Target, a DUF4286 domain-containing protein from Bacteroidales: MIVYNTTFHAHNDAVERFLEWLRAEYIPKATVDGRLSEPRLTLVLNAEESDGRNYSLQFRASDVDTLRAWYEEVGDDLVEEMAKRFGHQVAGFSTLLEEVDL

Starting antibody Fv, numbered sequentially along each chain: VH: EVKLVESGGGLVKPGGSLKLSCAASGFILHEYIISWVRQTPEKRLEWVATIYGRINLPYSLDSVKGRFTFFRDNARNTLYLQMSSLRSEDTAMYFCSRYKGNFKESYWGQGTLVTVSS VL: DVLMTQTPLSLPVGLGDQASISCRSSQSLLNFQGNDRLEWYLQKPGQSPKLLIYKASNRASGVPDRFSGSGSGTDFTLKISRVEAEDLGVYYCFQSLTKPKTFGGGTKLEIK

All structures and outcomes here were computed, and no affinity was measured.

## Variant 1: heavy L57Q + light R37H

Heavy Leu57, in CDR-H2, lay against target Val64 and Leu96, and its backbone hydrogen-bonded to Arg68. Light Arg37, in CDR-L1, touched target Glu73. Modeling suggested that these replacements cost much of the affinity, so the starting design remained the running best. No reliable pose emerged. Polar glutamine may have suited the hydrophobic patch poorly, though losing arginine beside an acidic residue could also have mattered.

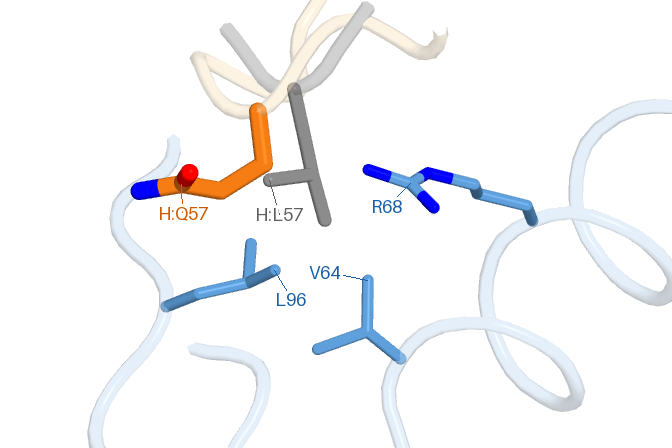
Heavy L57Q beside target Val64, Arg68 and Leu96, with the old side chain gray, the new one orange and target residues blue. Only one of the repeated predictions is pictured each time, with dashes for its possible hydrogen bonds; the description keeps to bonds found in a majority of the models.

## Variant 2: heavy E31L

Heavy Glu31, in CDR-H1, only grazed target Asp76. E31L improved predicted binding and became the running best. Leucine settled against target Val79, while neighboring heavy Tyr32 gained packing and a hydrogen bond with Glu80. The benefit probably came from removing a negative charge near an acidic helix and covering a hydrophobic side chain.

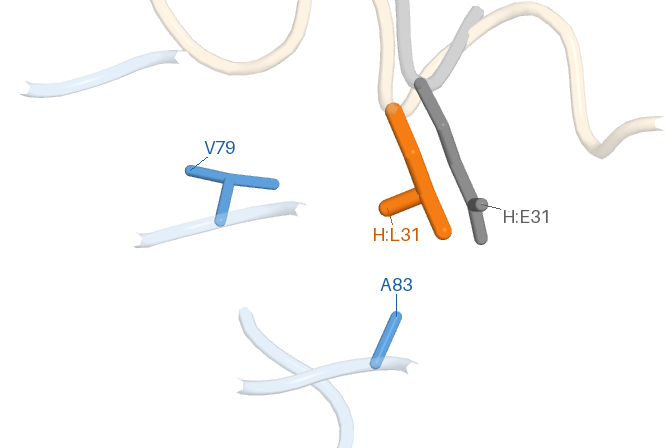
Heavy E31L with target Val79 and Ala83.

## Variant 3: heavy Y52W

Heavy Tyr52, in CDR-H2, rested against target Arg68, Tyr71 and Glu72, hydrogen-bonding to the last. With Y52W, the target was expected to be held more weakly than by the running best. Tryptophan kept the Arg68 contact and the hydrogen bond but no longer fitted against Tyr71 or Glu72. Heavy Ile55 and Leu57 also lost contact with target Leu67 and Val64, respectively, suggesting that the larger ring displaced the loop.

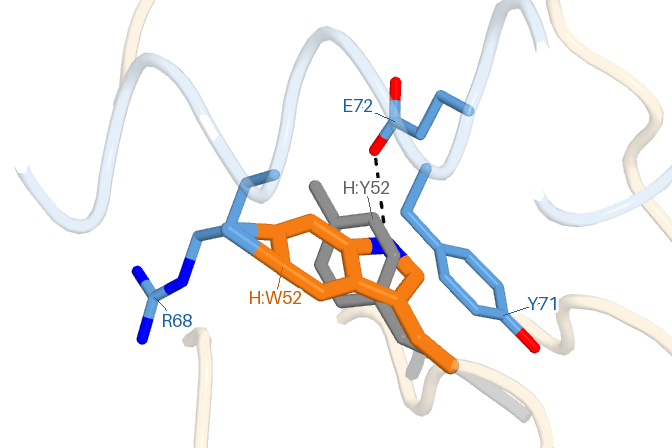
Heavy Y52W with target Arg68, Tyr71 and Glu72.

## Variant 4: heavy R54P + K100R + F103S + light T98Q

Heavy Arg54 touched target Val79 and Gly92, and its backbone hydrogen-bonded to Tyr71. Heavy Lys100, in CDR-H3, formed salt bridges with target Asp76, Asp77 and Glu80. Heavy Phe103 and light Thr98 made no lasting contact. In the model, this combination lost affinity and was dropped. Pro54 touched only Tyr71, Arg100 missed Glu80, and heavy Leu31 left Val79. Proline's short reach and inability to donate a backbone hydrogen bond were plausible causes, as was the lost salt bridge.

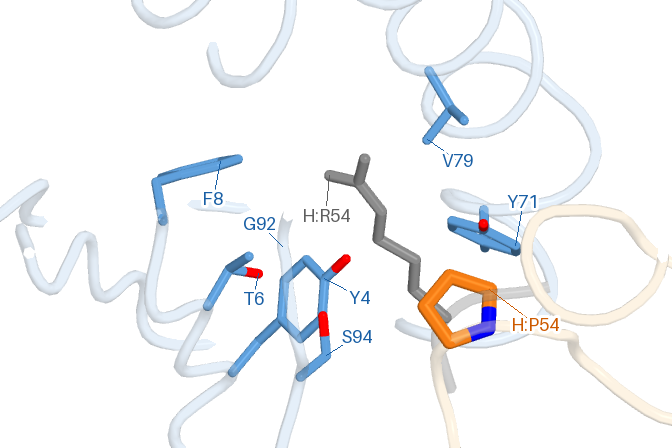
Heavy R54P with target Tyr71, Val79, Gly92 and nearby strand residues.

## Variant 5: heavy G53W + F103N

Heavy Gly53 brushed target Tyr71, while heavy Phe103 had no steady partner. The pair weakened predicted binding and was not kept. Trp53 reached target Val79, but heavy Leu31 lost that contact, and the hydrogen bonds from heavy Tyr32 to Glu80 and heavy Arg54 to Tyr71 disappeared. Tryptophan may have crowded its neighbors, although an indirect effect of Asn103 could not be excluded.

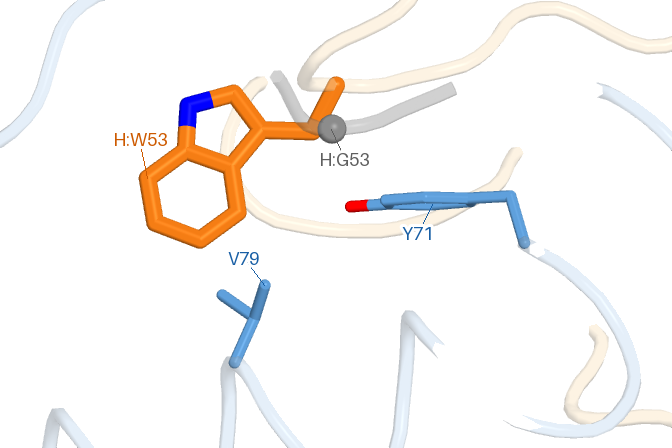
Heavy G53W with target Tyr71 and Val79.

## Variant 6: heavy N102Q

Heavy Asn102, in CDR-H3, touched target Glu73 and hydrogen-bonded to its backbone. Adopting N102Q was predicted to loosen the hold on the target, so asparagine stayed. Glutamine lay against Asp77 without that hydrogen bond, and light Lys99 lost its packing against target Arg68. The extra methylene probably carried the amide past its partner.

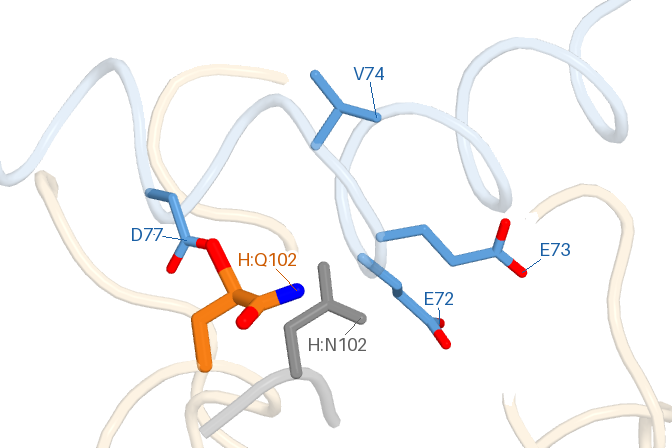
Heavy N102Q with target Glu72, Glu73, Val74 and Asp77.

## Variant 7: heavy G101V + light K99P

Heavy Gly101 had no steady contact in the running best. Light Lys99, in CDR-L3, touched target Arg68 and formed a salt bridge with Glu72. Modeling indicated a gain in affinity, and both replacements were carried forward. Val101 nestled against target Glu72 and Glu73. Pro99 made no lasting contact, but light Arg37 picked up a salt bridge to Glu72. Filling space beside the glutamates and removing a positive charge near Arg68 could each have helped.

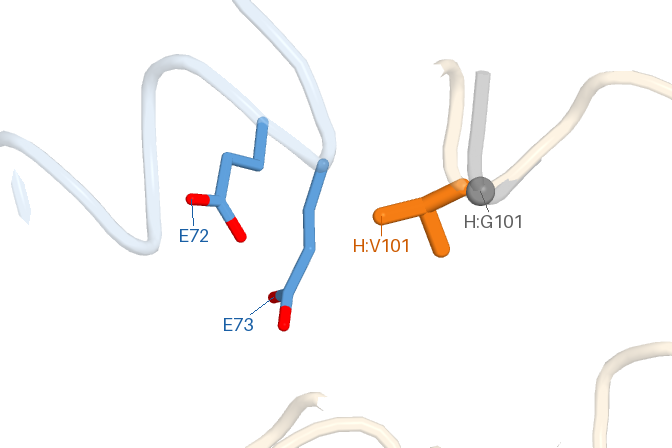
Heavy G101V with target Glu72 and Glu73.

## Variant 8: heavy Y32D + R54S + Y59W + N102S

Heavy Tyr32 engaged target Glu80, and heavy Arg54 spanned Tyr71, Val79, Gly92 and Ser94. Heavy Tyr59 leaned on target Arg68, while heavy Asn102 now hydrogen-bonded to Asp77. These replacements greatly weakened predicted binding and were discarded. Trp59 and Ser102 preserved their contacts, but Ser54 scarcely reached the target. Asp32 sat near target Asp76, and heavy Lys100 lost its bridge to Asp77. Charge repulsion and lost packing were the likeliest causes.

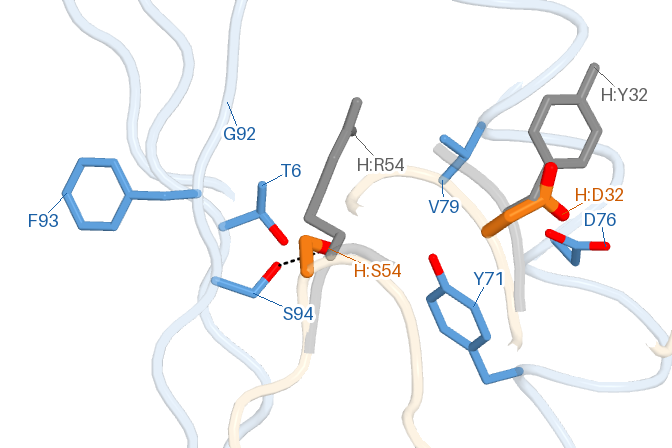
Heavy R54S + Y32D with target residues including Tyr71, Asp76, Val79 and Ser94.

## Variant 9: light Q33H + K101Y

Light Gln33 skimmed target Asp33, Arg35, Glu73 and Val74, and light Lys101 formed a salt bridge with Glu72. With both replaced, the target was expected to be held about as tightly, and the running best stood. His33 hydrogen-bonded to target Asp33, and Tyr101 to Arg68 and Glu72. These gains may have been offset by the lost salt bridge and by heavy Arg54's lost packing against Tyr71 and Ser94.

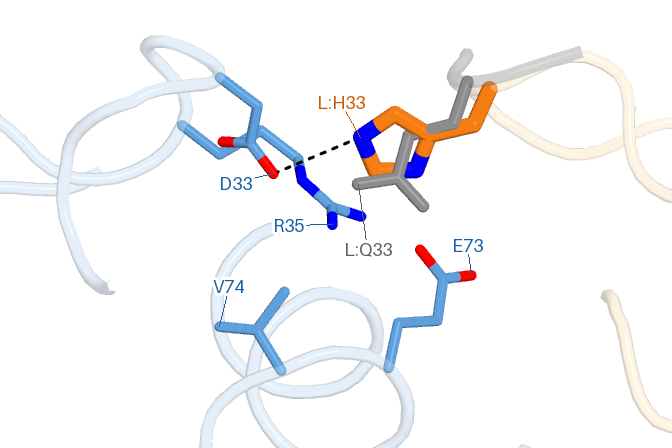
Light Q33H with target Asp33, Arg35, Glu73 and Val74.

## Variant 10: heavy Y32E + L57R + Y59D + light N31D

Heavy Tyr32 hydrogen-bonded to target Glu80, and light Asn31 to Glu73. Heavy Leu57 covered target Val64, Arg68 and Leu96, with heavy Tyr59 also against Arg68. The modeled binder lost much of its affinity, and the variant was set aside. Without a dependable pose, only chemistry offered clues: Glu32 and Asp31 would have faced target glutamates, and Arg57 would have brought positive charge to a hydrophobic patch beside Arg68.

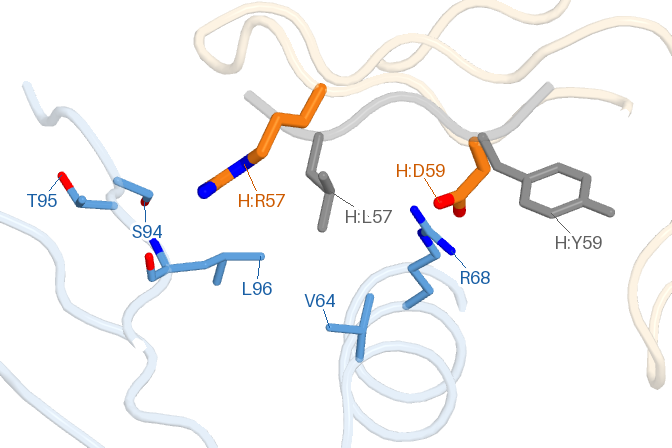
Heavy L57R + Y59D laid onto the earlier design's pose, with target residues including Val64, Arg68 and Leu96.

## Variant 11: heavy Y52H + G53D + I55S + L57I

In CDR-H2, Tyr52 met target Arg68, Tyr71 and Glu72, and Gly53 grazed Tyr71. Heavy Ile55 lay among target Tyr4, Leu67, Tyr71 and Leu96, while heavy Leu57 covered Val64, Arg68 and Leu96. The set sharply weakened predicted binding and was not adopted. The model could not place the binder with confidence. Smaller or more polar side chains plausibly undermined the loop's hydrophobic fit, but no single replacement could be blamed.

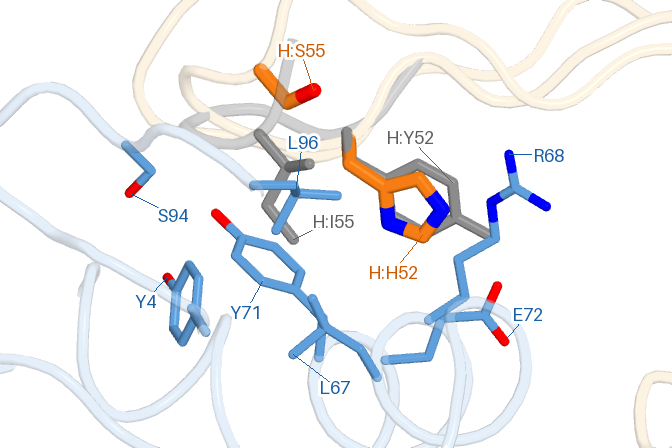
Heavy I55S + Y52H laid onto the earlier design's pose, with target residues including Tyr4, Leu67, Tyr71, Glu72 and Leu96.

## Variant 12: heavy R54A + Y99K

Heavy Arg54 reached across target Tyr71, Val79, Gly92 and Ser94, while heavy Tyr99 lightly touched Glu72 and Asp76. With these replacements, the predicted hold was weaker, leaving the running best unchanged. Ala54 made backbone hydrogen bonds to Tyr71 and Ser94 but fell short of Val79 and Gly92. Lys99 found no steady partner, and heavy Lys100 lost its bridge to Asp76. Backbone bonding apparently did not make up for these losses.

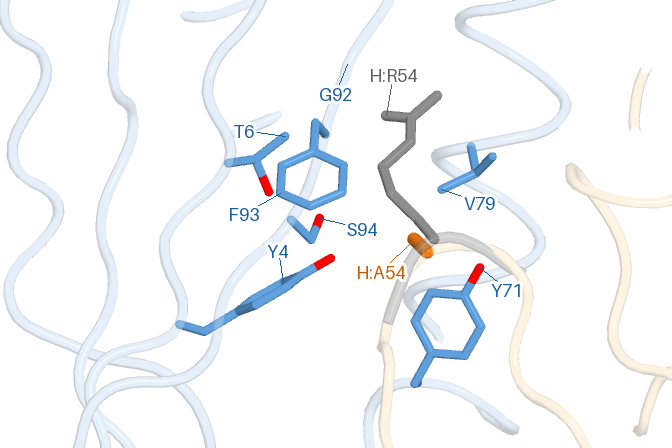
Heavy R54A with target residues including Tyr71, Val79, Gly92 and Ser94.

## Variant 13: heavy L31I + Y32H

Heavy Leu31 touched target Val79, and heavy Tyr32 packed and hydrogen-bonded with Glu80. Modeling pointed to lower affinity, so neither replacement was kept. Ile31 retained Val79, His32 hydrogen-bonded to target Asp76, and heavy Arg98 gained a salt bridge to Glu80. Heavy Arg54, however, lost Tyr71 and Val79. That shift may have mattered, but the mixed contacts did not clearly explain the result.

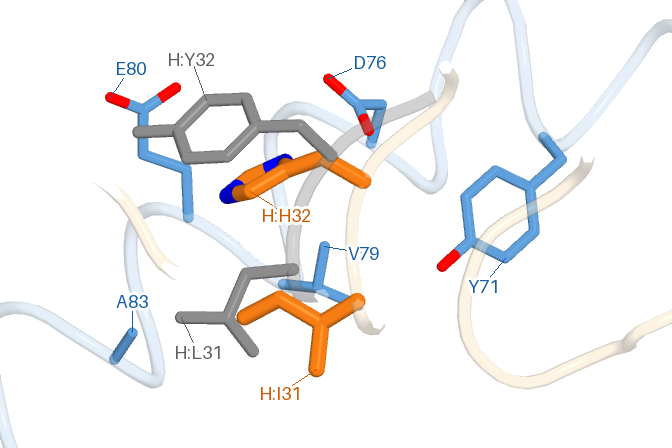
Heavy Y32H + L31I with target residues including Tyr71, Asp76, Val79 and Glu80.

## Variant 14: heavy R54G + V101A

Heavy Arg54 lay across target Tyr71, Val79, Gly92 and Ser94, and heavy Val101 against Glu72 and Glu73. The pair reduced predicted binding and was dropped. Gly54 made only backbone hydrogen bonds, Ala101 just reached Glu72, and heavy Ile55 lost target Tyr4. Shrinking both side chains probably left gaps in the interface.

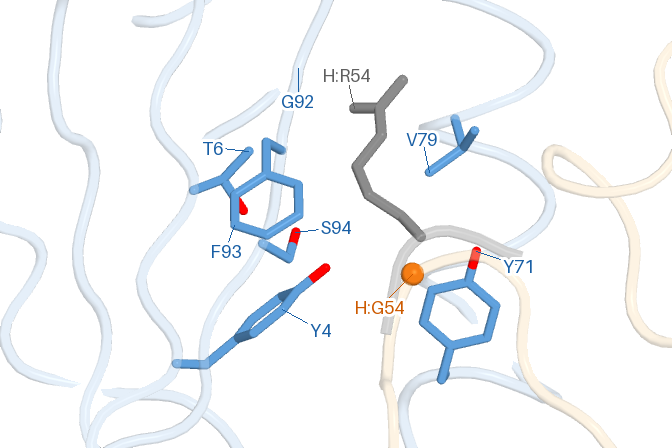
Heavy R54G with target residues including Tyr4, Tyr71, Val79, Gly92 and Ser94.

## Variant 15: heavy I33Y + V101Y + N102Y + light F32R

Heavy Ile33 touched target Tyr71, Glu72 and Asp76. Heavy Val101 met Glu72 and Glu73, and heavy Asn102 hydrogen-bonded to Asp77. Light Phe32 rested against the target's loop residues Asp33 and Arg35. Adopting this set was expected to weaken the hold greatly, and the running best was retained. Tyr33 kept the old contacts, but Tyr101 and Tyr102 both lay against Glu73, and heavy Tyr32 lost Glu80. Light Arg32 sat close to target Arg35. Crowding and charge repulsion may both have contributed.

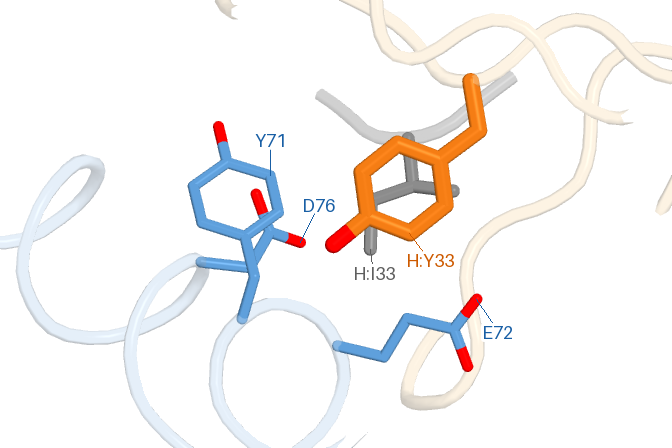
Heavy I33Y with target Tyr71, Glu72 and Asp76.

## Variant 16: heavy R54F + P58T + Y59L + V101L

Heavy Arg54 spanned target Tyr71, Val79, Gly92 and Ser94. Heavy Pro58 hydrogen-bonded through its backbone to target Arg68, which heavy Tyr59 also touched, and heavy Val101 met Glu72 and Glu73. Modeling suggested that the binder gained affinity, making this the running best. Phe54 fitted against target Thr6, Val79, Met82 and Gly92, with a backbone hydrogen bond to Ser94. Leu59 kept Arg68, Leu101 kept Glu73, and Thr58 had no steady partner. Light Leu97 and Pro99 gained contact with Arg68, while heavy Ile55 lost Leu67 and Leu96. An aromatic ring filling the largely nonpolar space between helix and sheet was a plausible reason, though no variant tested it alone.

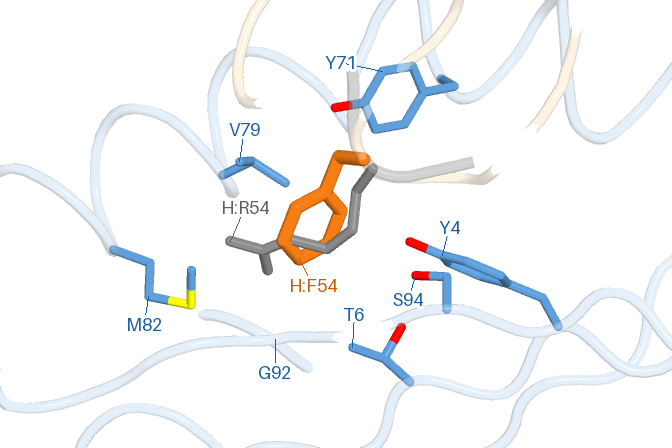
Heavy R54F with target residues including Thr6, Val79, Met82, Gly92 and Ser94.

## Overall design

Variant 16 was the best overall, with a confidently modeled interface and far better predicted binding than the start. It carried heavy E31L + R54F + P58T + Y59L + G101L + light K99P.

Final sequence: VH: EVKLVESGGGLVKPGGSLKLSCAASGFILHLYIISWVRQTPEKRLEWVATIYGFINLTLSLDSVKGRFTFFRDNARNTLYLQMSSLRSEDTAMYFCSRYKLNFKESYWGQGTLVTVSS VL: DVLMTQTPLSLPVGLGDQASISCRSSQSLLNFQGNDRLEWYLQKPGQSPKLLIYKASNRASGVPDRFSGSGSGTDFTLKISRVEAEDLGVYYCFQSLTPPKTFGGGTKLEIK

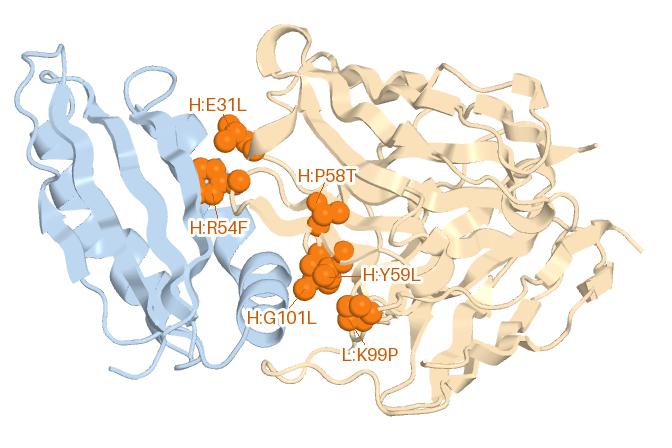
The whole final complex, with the target pale blue, the binder pale orange and side chains that differ from the start as orange spheres.

## What the target wants

The predictions favored hydrophobic cover where the target's helices met its sheet: heavy Leu31 on Val79, Phe54 among Thr6, Val79, Met82 and Gly92, Ile55 against Tyr4 and Tyr71, and Leu57 over Val64 and Leu96. Heavy Tyr52 suited Arg68, Tyr71 and Glu72 better than tryptophan did.

Along the target's acidic helical face, they favored positive charges and hydrogen-bond donors: heavy Lys100 for Asp76, Asp77 and Glu80, heavy Tyr32 for Glu80, heavy Asn102 for Asp77, and light Asn31 and Arg37 around Glu72 and Glu73. Medium aliphatic side chains at heavy 33 and 101 completed the fit.

They disfavored acids facing that helix, small residues or proline at heavy 54, polar residues at heavy 55 and 57, added bulk at heavy 52, 53 and 102, and positive charge beside target Arg35. Only heavy E31L, Y52W and N102Q were tested alone, so the other preferences remained inferences from combined replacements and modeled contacts.